Design review of a minibinder against SepF

The site on the cell division protein SepF from Erysipelotrichales poses a problem of mixed chemistry. Its helices present aromatic and aliphatic side chains among acids and bases, so a binder has to cover nonpolar surface while accommodating charges of both signs. None of the binders here has been made or assayed, and all structures and binding effects are predictions.

Target sequence: MADMNDVKNRLKTMLAVNEEKPHVEAEKDGHVVCVFRLDSFDDVEAVGEALKKNFLVLLDITACDEECARRIRDFMKGVAYPMQVWIQEMSENILVYLPDGYQIQEFQN

Starting design, an 87-residue minibinder: MTREERAEALAEELIRRIESGEIEIEDEDGEDDFAYIRGLFEATRAFVEEIAEDADEDEFDELIALLFGAVADYFAERGEPGAEFYR

In silico complex, binder last:
Amino acid sequence: MADMNDVKNRLKTMLAVNEEKPHVEAEKDGHVVCVFRLDSFDDVEAVGEALKKNFLVLLDITACDEECARRIRDFMKGVAYPMQVWIQEMSENILVYLPDGYQIQEFQN
Amino acid sequence: MTREERAEALAEELIRRIESGEIEIEDEDGEDDFAYIRGLFEATRAFVEEIAEDADEDEFDELIALLFGAVADYFAERGEPGAEFYR
Repeated sequence: MADMNDVKNRLKTMLAVNEEKPHVEAEKDGHVVCVFRLDSFDDVEAVGEALKKNFLVLLDITACDEECARRIRDFMKGVAYPMQVWIQEMSENILVYLPDGYQIQEFQN
Repeated sequence: MTREERAEALAEELIRRIESGEIEIEDEDGEDDFAYIRGLFEATRAFVEEIAEDADEDEFDELIALLFGAVADYFAERGEPGAEFYR
């Protein structure tokens, strides 16, 4: 008889496309998803504040020129790293920042 | 030397320059935690541009992000302005 934990682990593996964060039970305060569409570095403060509040962030910087996009990506990576926020690049300019308690699954390659 | 070993050595040097006063972090007089973090990021960028002038774009970006993250974490542990940004 298969163990229910083994079944759940297999399903997670089959559904996961990228490396998964270690599973940790989060202290719950609500699950807010923030979507930002930026065209300049000047607006990055609001994104940082959303991460500080442990919100899941989707960042769209496709409207930025390359220098601006690079600056934003570098800044956000440096902010996320000490906070243990996972970064998933959907593309070079579409990024998801996942705090503890979130997992991402991608179904196309 | 790995990229991480290089980044660690550079982070130590950047921290030393900030602590000695060779590099000053511009922030608004404690207006909010983000002003210090932004200033620290800009100082990190300037440092990397000085030290690694001919690195390719990907290496350049990775160094900036790694150094900024490490240095920000270091100063947050010391209770500097902006420490609450990481808590």

Each mutant is built on and compared with the reference, meaning the best design so far, initially the starting design. All changes are to the binder.

Mutant 1. Phe41Val alters a helix 2 residue that rests against the target's own Phe41, along with Arg71, Asp74 and Phe75. If tested, it should come out behind the reference. No reliable binding arrangement emerges, perhaps because valine is too short to span the surface the ring covers.

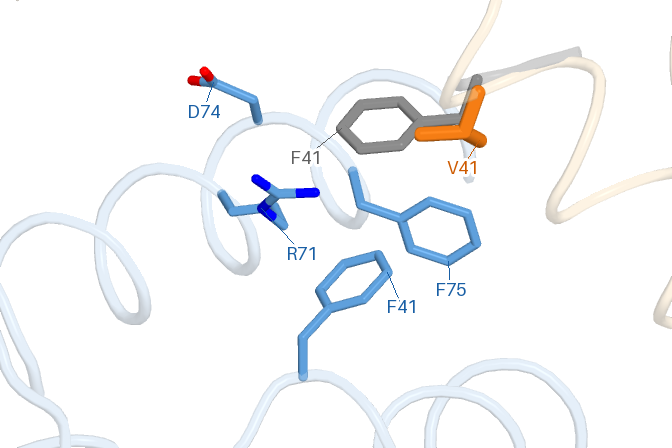
Phe41Val laid onto the reference pose near target Phe41, Arg71, Asp74 and Phe75, with the old side chain gray, the new one orange and target residues blue. In every panel, a dashed line is a polar contact in that particular model; the text goes by what most predictions agree on, which may be fewer bonds.

Mutant 2. Phe85Ile replaces a ring in the binder's C-terminal loop that contacts target Gly48, Val79 and Met83. The mutant is expected to fall short of the reference in binding. It cannot be placed on SepF with confidence. Isoleucine is also hydrophobic, which suggests that size or flatness matters here.

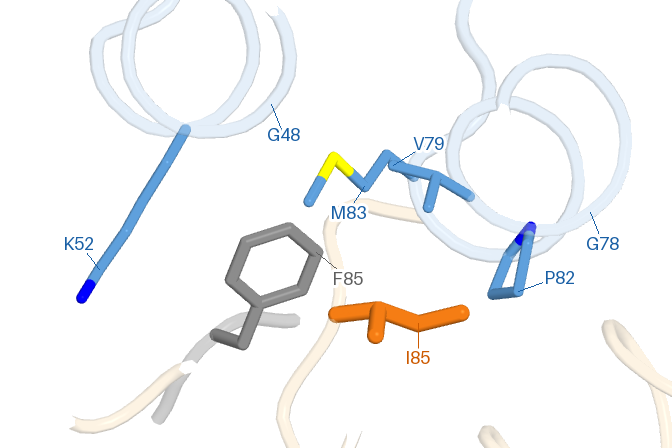
Phe85Ile laid onto the reference pose near target Gly48, Val79, Pro82 and Met83.

Mutant 3. Asp61Ser removes a helix 3 acid that forms a salt bridge with target Arg70 but also lies against the like-charged target Asp74. Carrying it, the binder is predicted to attach more firmly, and this becomes the reference. Serine hydrogen bonds to Asp74. In this background, trading repulsion for a hydrogen bond may outweigh the lost salt bridge.

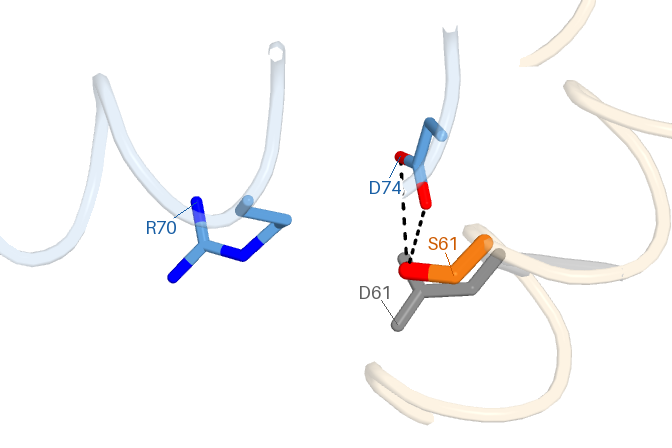
Asp61Ser beside target Arg70 and Asp74, with the old binder laid onto the new pose.

Mutant 4. Ser61Glu puts a longer, acidic side chain in place of the serine bonded to target Asp74. The mutant shows much poorer predicted binding, so serine stays. No dependable pose is found. Glutamate's extra length may crowd the site while pushing negative charge toward Asp74.

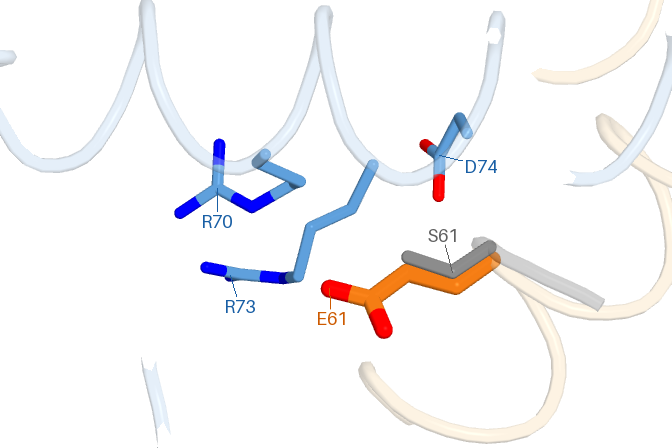
Ser61Glu laid onto the reference pose near target Arg70, Arg73 and Asp74.

Mutant 5. Tyr86Phe takes the hydroxyl off a loop residue touching target Pro82 and Met83. In the model, this renders the binder stickier toward SepF, and the change is kept. The ring now meets target Val79, and binder Phe85 gains contact with target Glu45. A less polar ring probably settles more easily on this nonpolar patch.

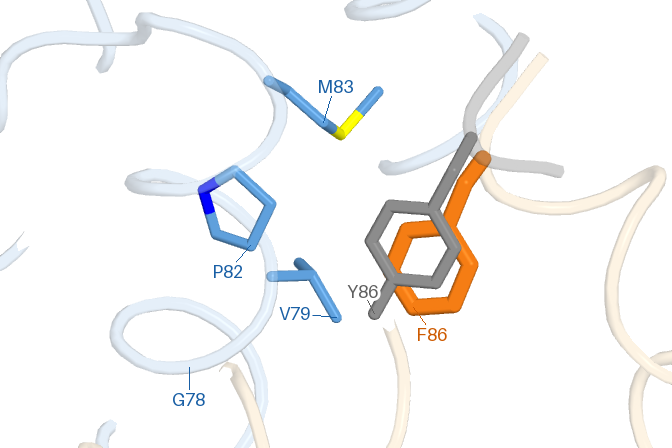
Tyr86Phe with target Gly78, Val79, Pro82 and Met83.

Mutant 6. Asp32Ser removes a loop acid close to target Glu45, while Ala70Phe enlarges a helix 3 residue touching target Leu11. In a test, the pair should come out ahead of the reference, and both are carried forward. Neither new side chain holds a consistent target contact in this model. Binder Asp73 gains target Tyr81, while binder Tyr74 and Phe85 lose target Val7 and Glu45, respectively. Relief of charge repulsion is plausible, but neither change can be credited alone.

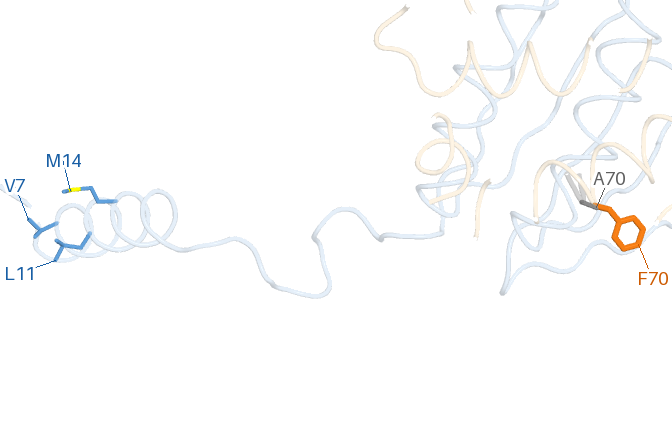
Ala70Phe with target Val7, Leu11 and Met14.

Mutant 7. Phe41Asp substitutes an acid for the ring lying against target Phe41, Arg71, Asp74 and Phe75. Binding is expected to fall far short of the reference. The aspartate pairs with Arg71 and still touches Phe75, but the binder shifts, separating its Phe34 from target Asp42 and its Asp73 from target Tyr81. A salt bridge apparently cannot replace the ring's broad packing.

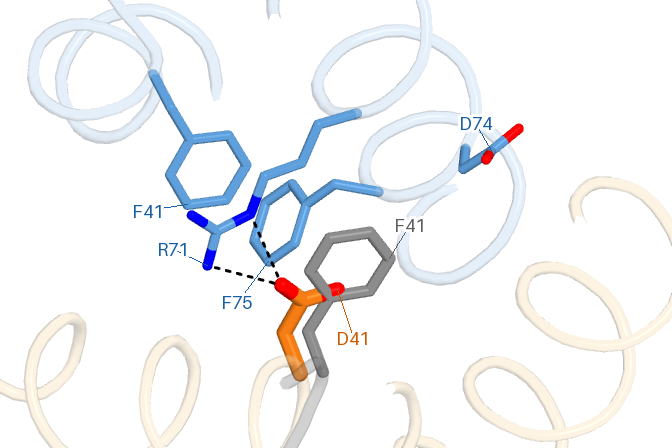
Phe41Asp with target Phe41, Arg71, Asp74 and Phe75.

Mutant 8. Phe41Val, now made in the current reference, replaces the same ring with its same target neighbors. With it, the binder is predicted to attach far less firmly. It adopts a different pose in which valine reaches only target Asp74, suggesting that the ring helps set the binder's orientation.

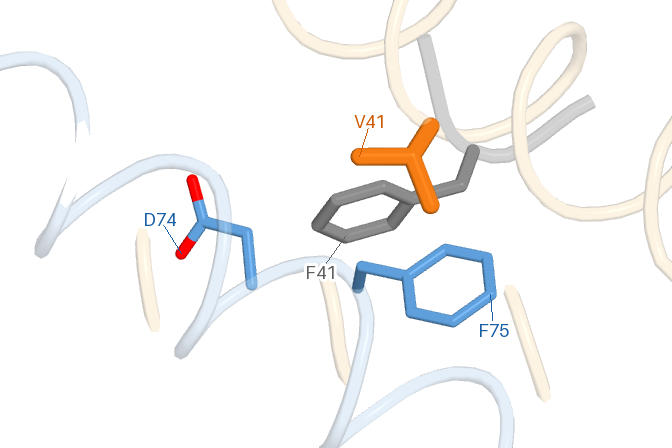
Phe41Val near target Asp74 and Phe75, with the old binder laid onto the new pose.

Mutant 9. Arg45His and Glu84Pro come together. Binder Arg45, in helix 2, forms a salt bridge with target Glu67 and lies against the like-charged target Arg71, while the backbone of binder loop residue Glu84 hydrogen bonds to target Lys52. The mutant shows poorer computed binding. Histidine only grazes Arg71 and lacks the salt bridge. Proline preserves the backbone bond, but binder Phe85 loses target Val79. Either the missing ion pair or a stiffened loop could be responsible.

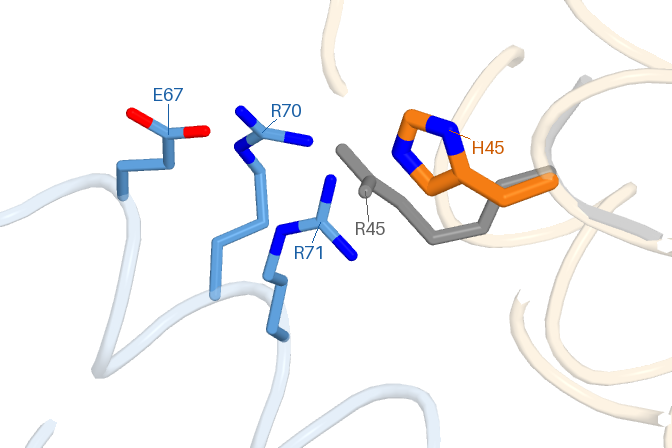
Arg45His with target Glu67, Arg70 and Arg71.

Mutant 10. Glu62Leu changes a helix 3 residue that just brushes target Lys77, and Phe85Ala removes the ring covering target Gly48, Phe75 and Val79. Together they are predicted to make the binder much less sticky. No convincing complex results. Losing the ring is a likely contributor, given Phe85Ile, although the leucine's share is unknown.

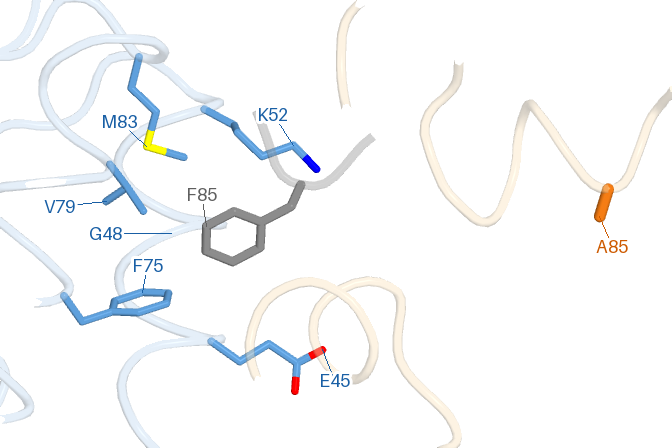
Phe85Ala laid onto the reference pose near target Gly48, Phe75, Val79 and Met83.

Mutant 11. Phe68Met replaces a helix 3 ring lying across target Phe75, Gly78 and Val79. If tested, it should finish far behind the reference. Methionine retains only Gly78. Elsewhere, binder Leu66 and Phe85 gain packing against target Tyr81 and Lys52, while binder Phe34, Arg45 and Asp73 lose theirs against target Asp42, Arg71 and Tyr81. Glycine leaves a shallow hollow on a helix, which a flat ring probably fills better than a flexible chain.

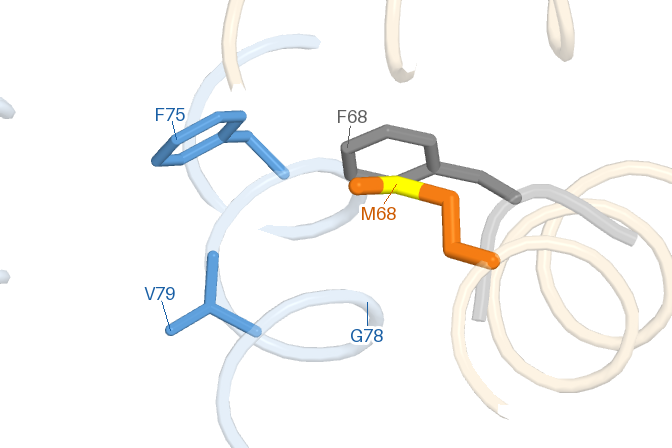
Phe68Met with target Phe75, Gly78 and Val79.

Mutant 12. Ala65Asp, at a helix 3 position touching target Asp74 and Lys77, is combined with Phe68Met, at the ring over target Gly78. The mutant is expected to bind far more weakly than the reference. Its position on SepF is unresolved. An acid beside Asp74 may be unfavorable, but Phe68Met alone already causes a large drop, so the aspartate's effect is uncertain.

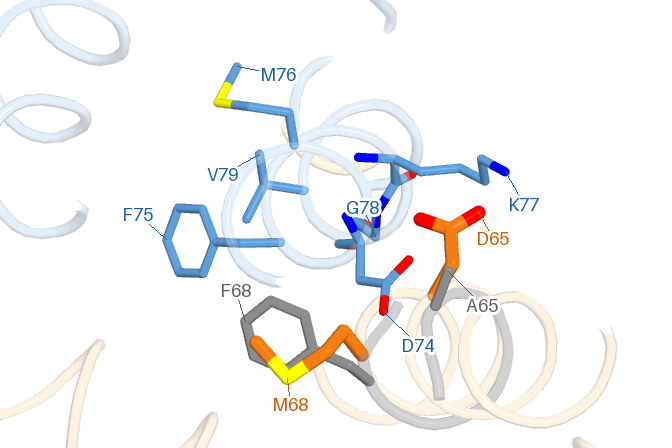
Ala65Asp and Phe68Met laid onto the reference pose near target Asp74, Phe75, Lys77, Gly78 and Val79.

Mutant 13. Asp73Leu puts a hydrophobic side chain where helix 3 meets target Tyr81 and Pro82. Carrying it, the binder is predicted to attach less firmly. Leucine contacts target Leu11 instead, and binder Glu8 gains a salt bridge with target Lys8. These new contacts seem not to repay the loss of the old ones.

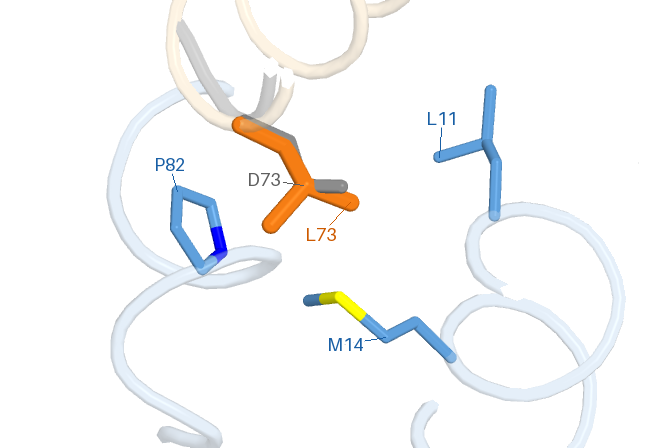
Asp73Leu near target Leu11, Met14 and Pro82, with the old binder laid onto the new pose.

Mutant 14. Ile64Met changes a helix 3 residue in marginal contact with target Asp74. The mutant shows much poorer modelled binding. Methionine presses more fully against Asp74, while binder Arg38 loses contact with target Phe41. These differences do not readily explain so large a drop, and disturbed packing within the binder is one possibility.

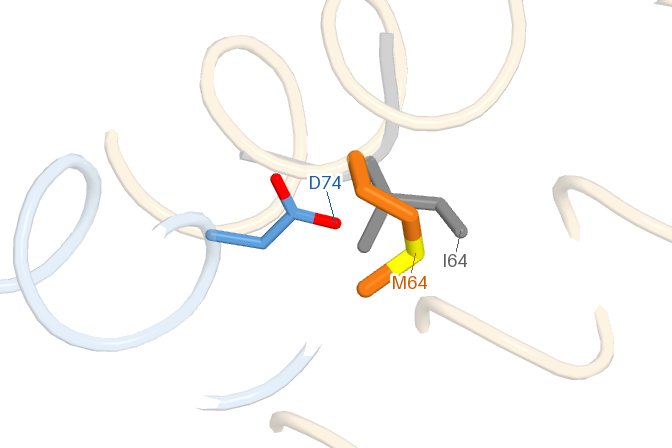
Ile64Met beside target Asp74, with the old binder laid onto the new pose.

Mutant 15. Ile37Ala shortens a helix 2 residue touching target Phe75, and Glu84Arg reverses the charge of the loop residue whose backbone bonds to target Lys52. As computed, the pair renders the binder stickier, and both enter the reference. Both contacts persist, and binder Phe85 regains target Glu45. Closer seating or a better charge balance might help, but the two changes cannot be separated.

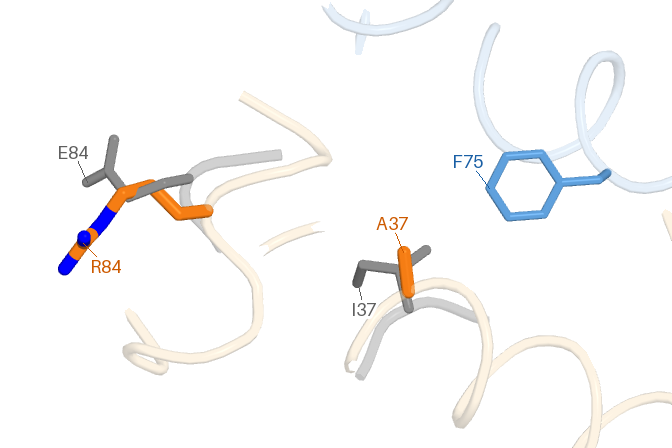
The Ile37Ala and Glu84Arg mutant, with target Phe75 drawn.

Mutant 16. Ser61Asp replaces the serine, now hydrogen bonded to target Arg70 and Asp74, and Glu80Asp shortens a loop residue with no lasting target contact. If tested, the mutant should come out about level with the reference, which is retained. Binder Asp61 again pairs with Arg70 and sits against Asp74. Serine's earlier advantage may depend on the surrounding sequence, or Glu80Asp may offset its loss.

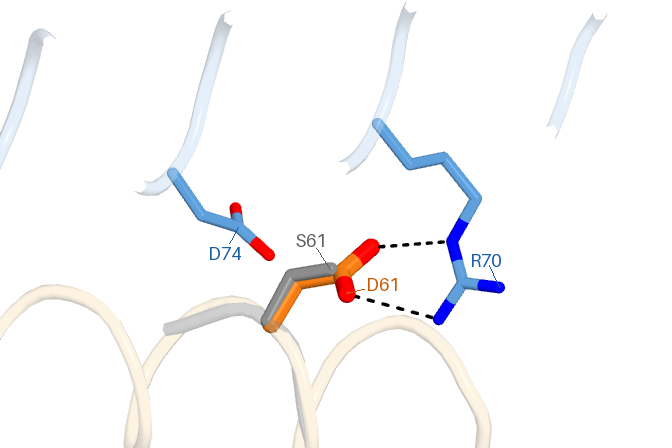
Ser61Asp with target Arg70 and Asp74.

The best design overall is mutant 15, which carries Asp32Ser, Ile37Ala, Asp61Ser, Ala70Phe, Glu84Arg and Tyr86Phe. It is predicted to bind far better than the starting design, with a confidently modelled interface.

Final sequence: MTREERAEALAEELIRRIESGEIEIEDEDGESDFAYARGLFEATRAFVEEIAEDADEDEFSELIALLFGFVADYFAERGEPGARFFR

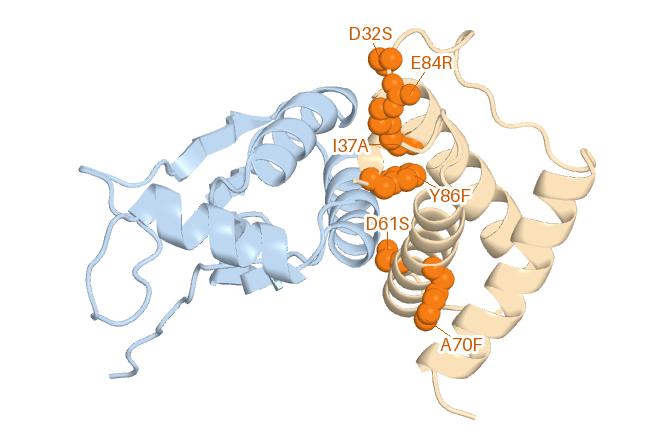
The final complex, with SepF pale blue, the binder pale orange and side chains that differ from the start as orange spheres.

The predictions favor a binder that lays aromatic rings along the target surface around Phe75, Gly78 and Val79. Binder Phe41, Phe68 and Phe85 appear to carry the interface, since every replacement tried at these positions lowers predicted binding. Binder Phe34 also touches target Phe75 but is never varied, and binder position 86 does better with phenylalanine than tyrosine.

At the charged edge, the models favor a short polar side chain at binder position 61, facing target Arg70 and Asp74. Serine has the best support, while aspartate trails it in one setting and matches it in another. In the final model, binder Glu57 and Asp58 pair with target Arg70, binder Glu42 with target Arg71, and binder Arg38 with target Asp42. Binder Ser32 with Phe70, and Ala37 with Arg84, are supported only as pairs, with Phe70 reaching target Tyr81 in that model.

The predictions argue against giving up the binder's rings at 41, 68 and 85, and against glutamate at 61, methionine at 64 or leucine at 73. A new salt bridge or hydrophobic contact is not in itself a predicted gain here when it costs existing packing.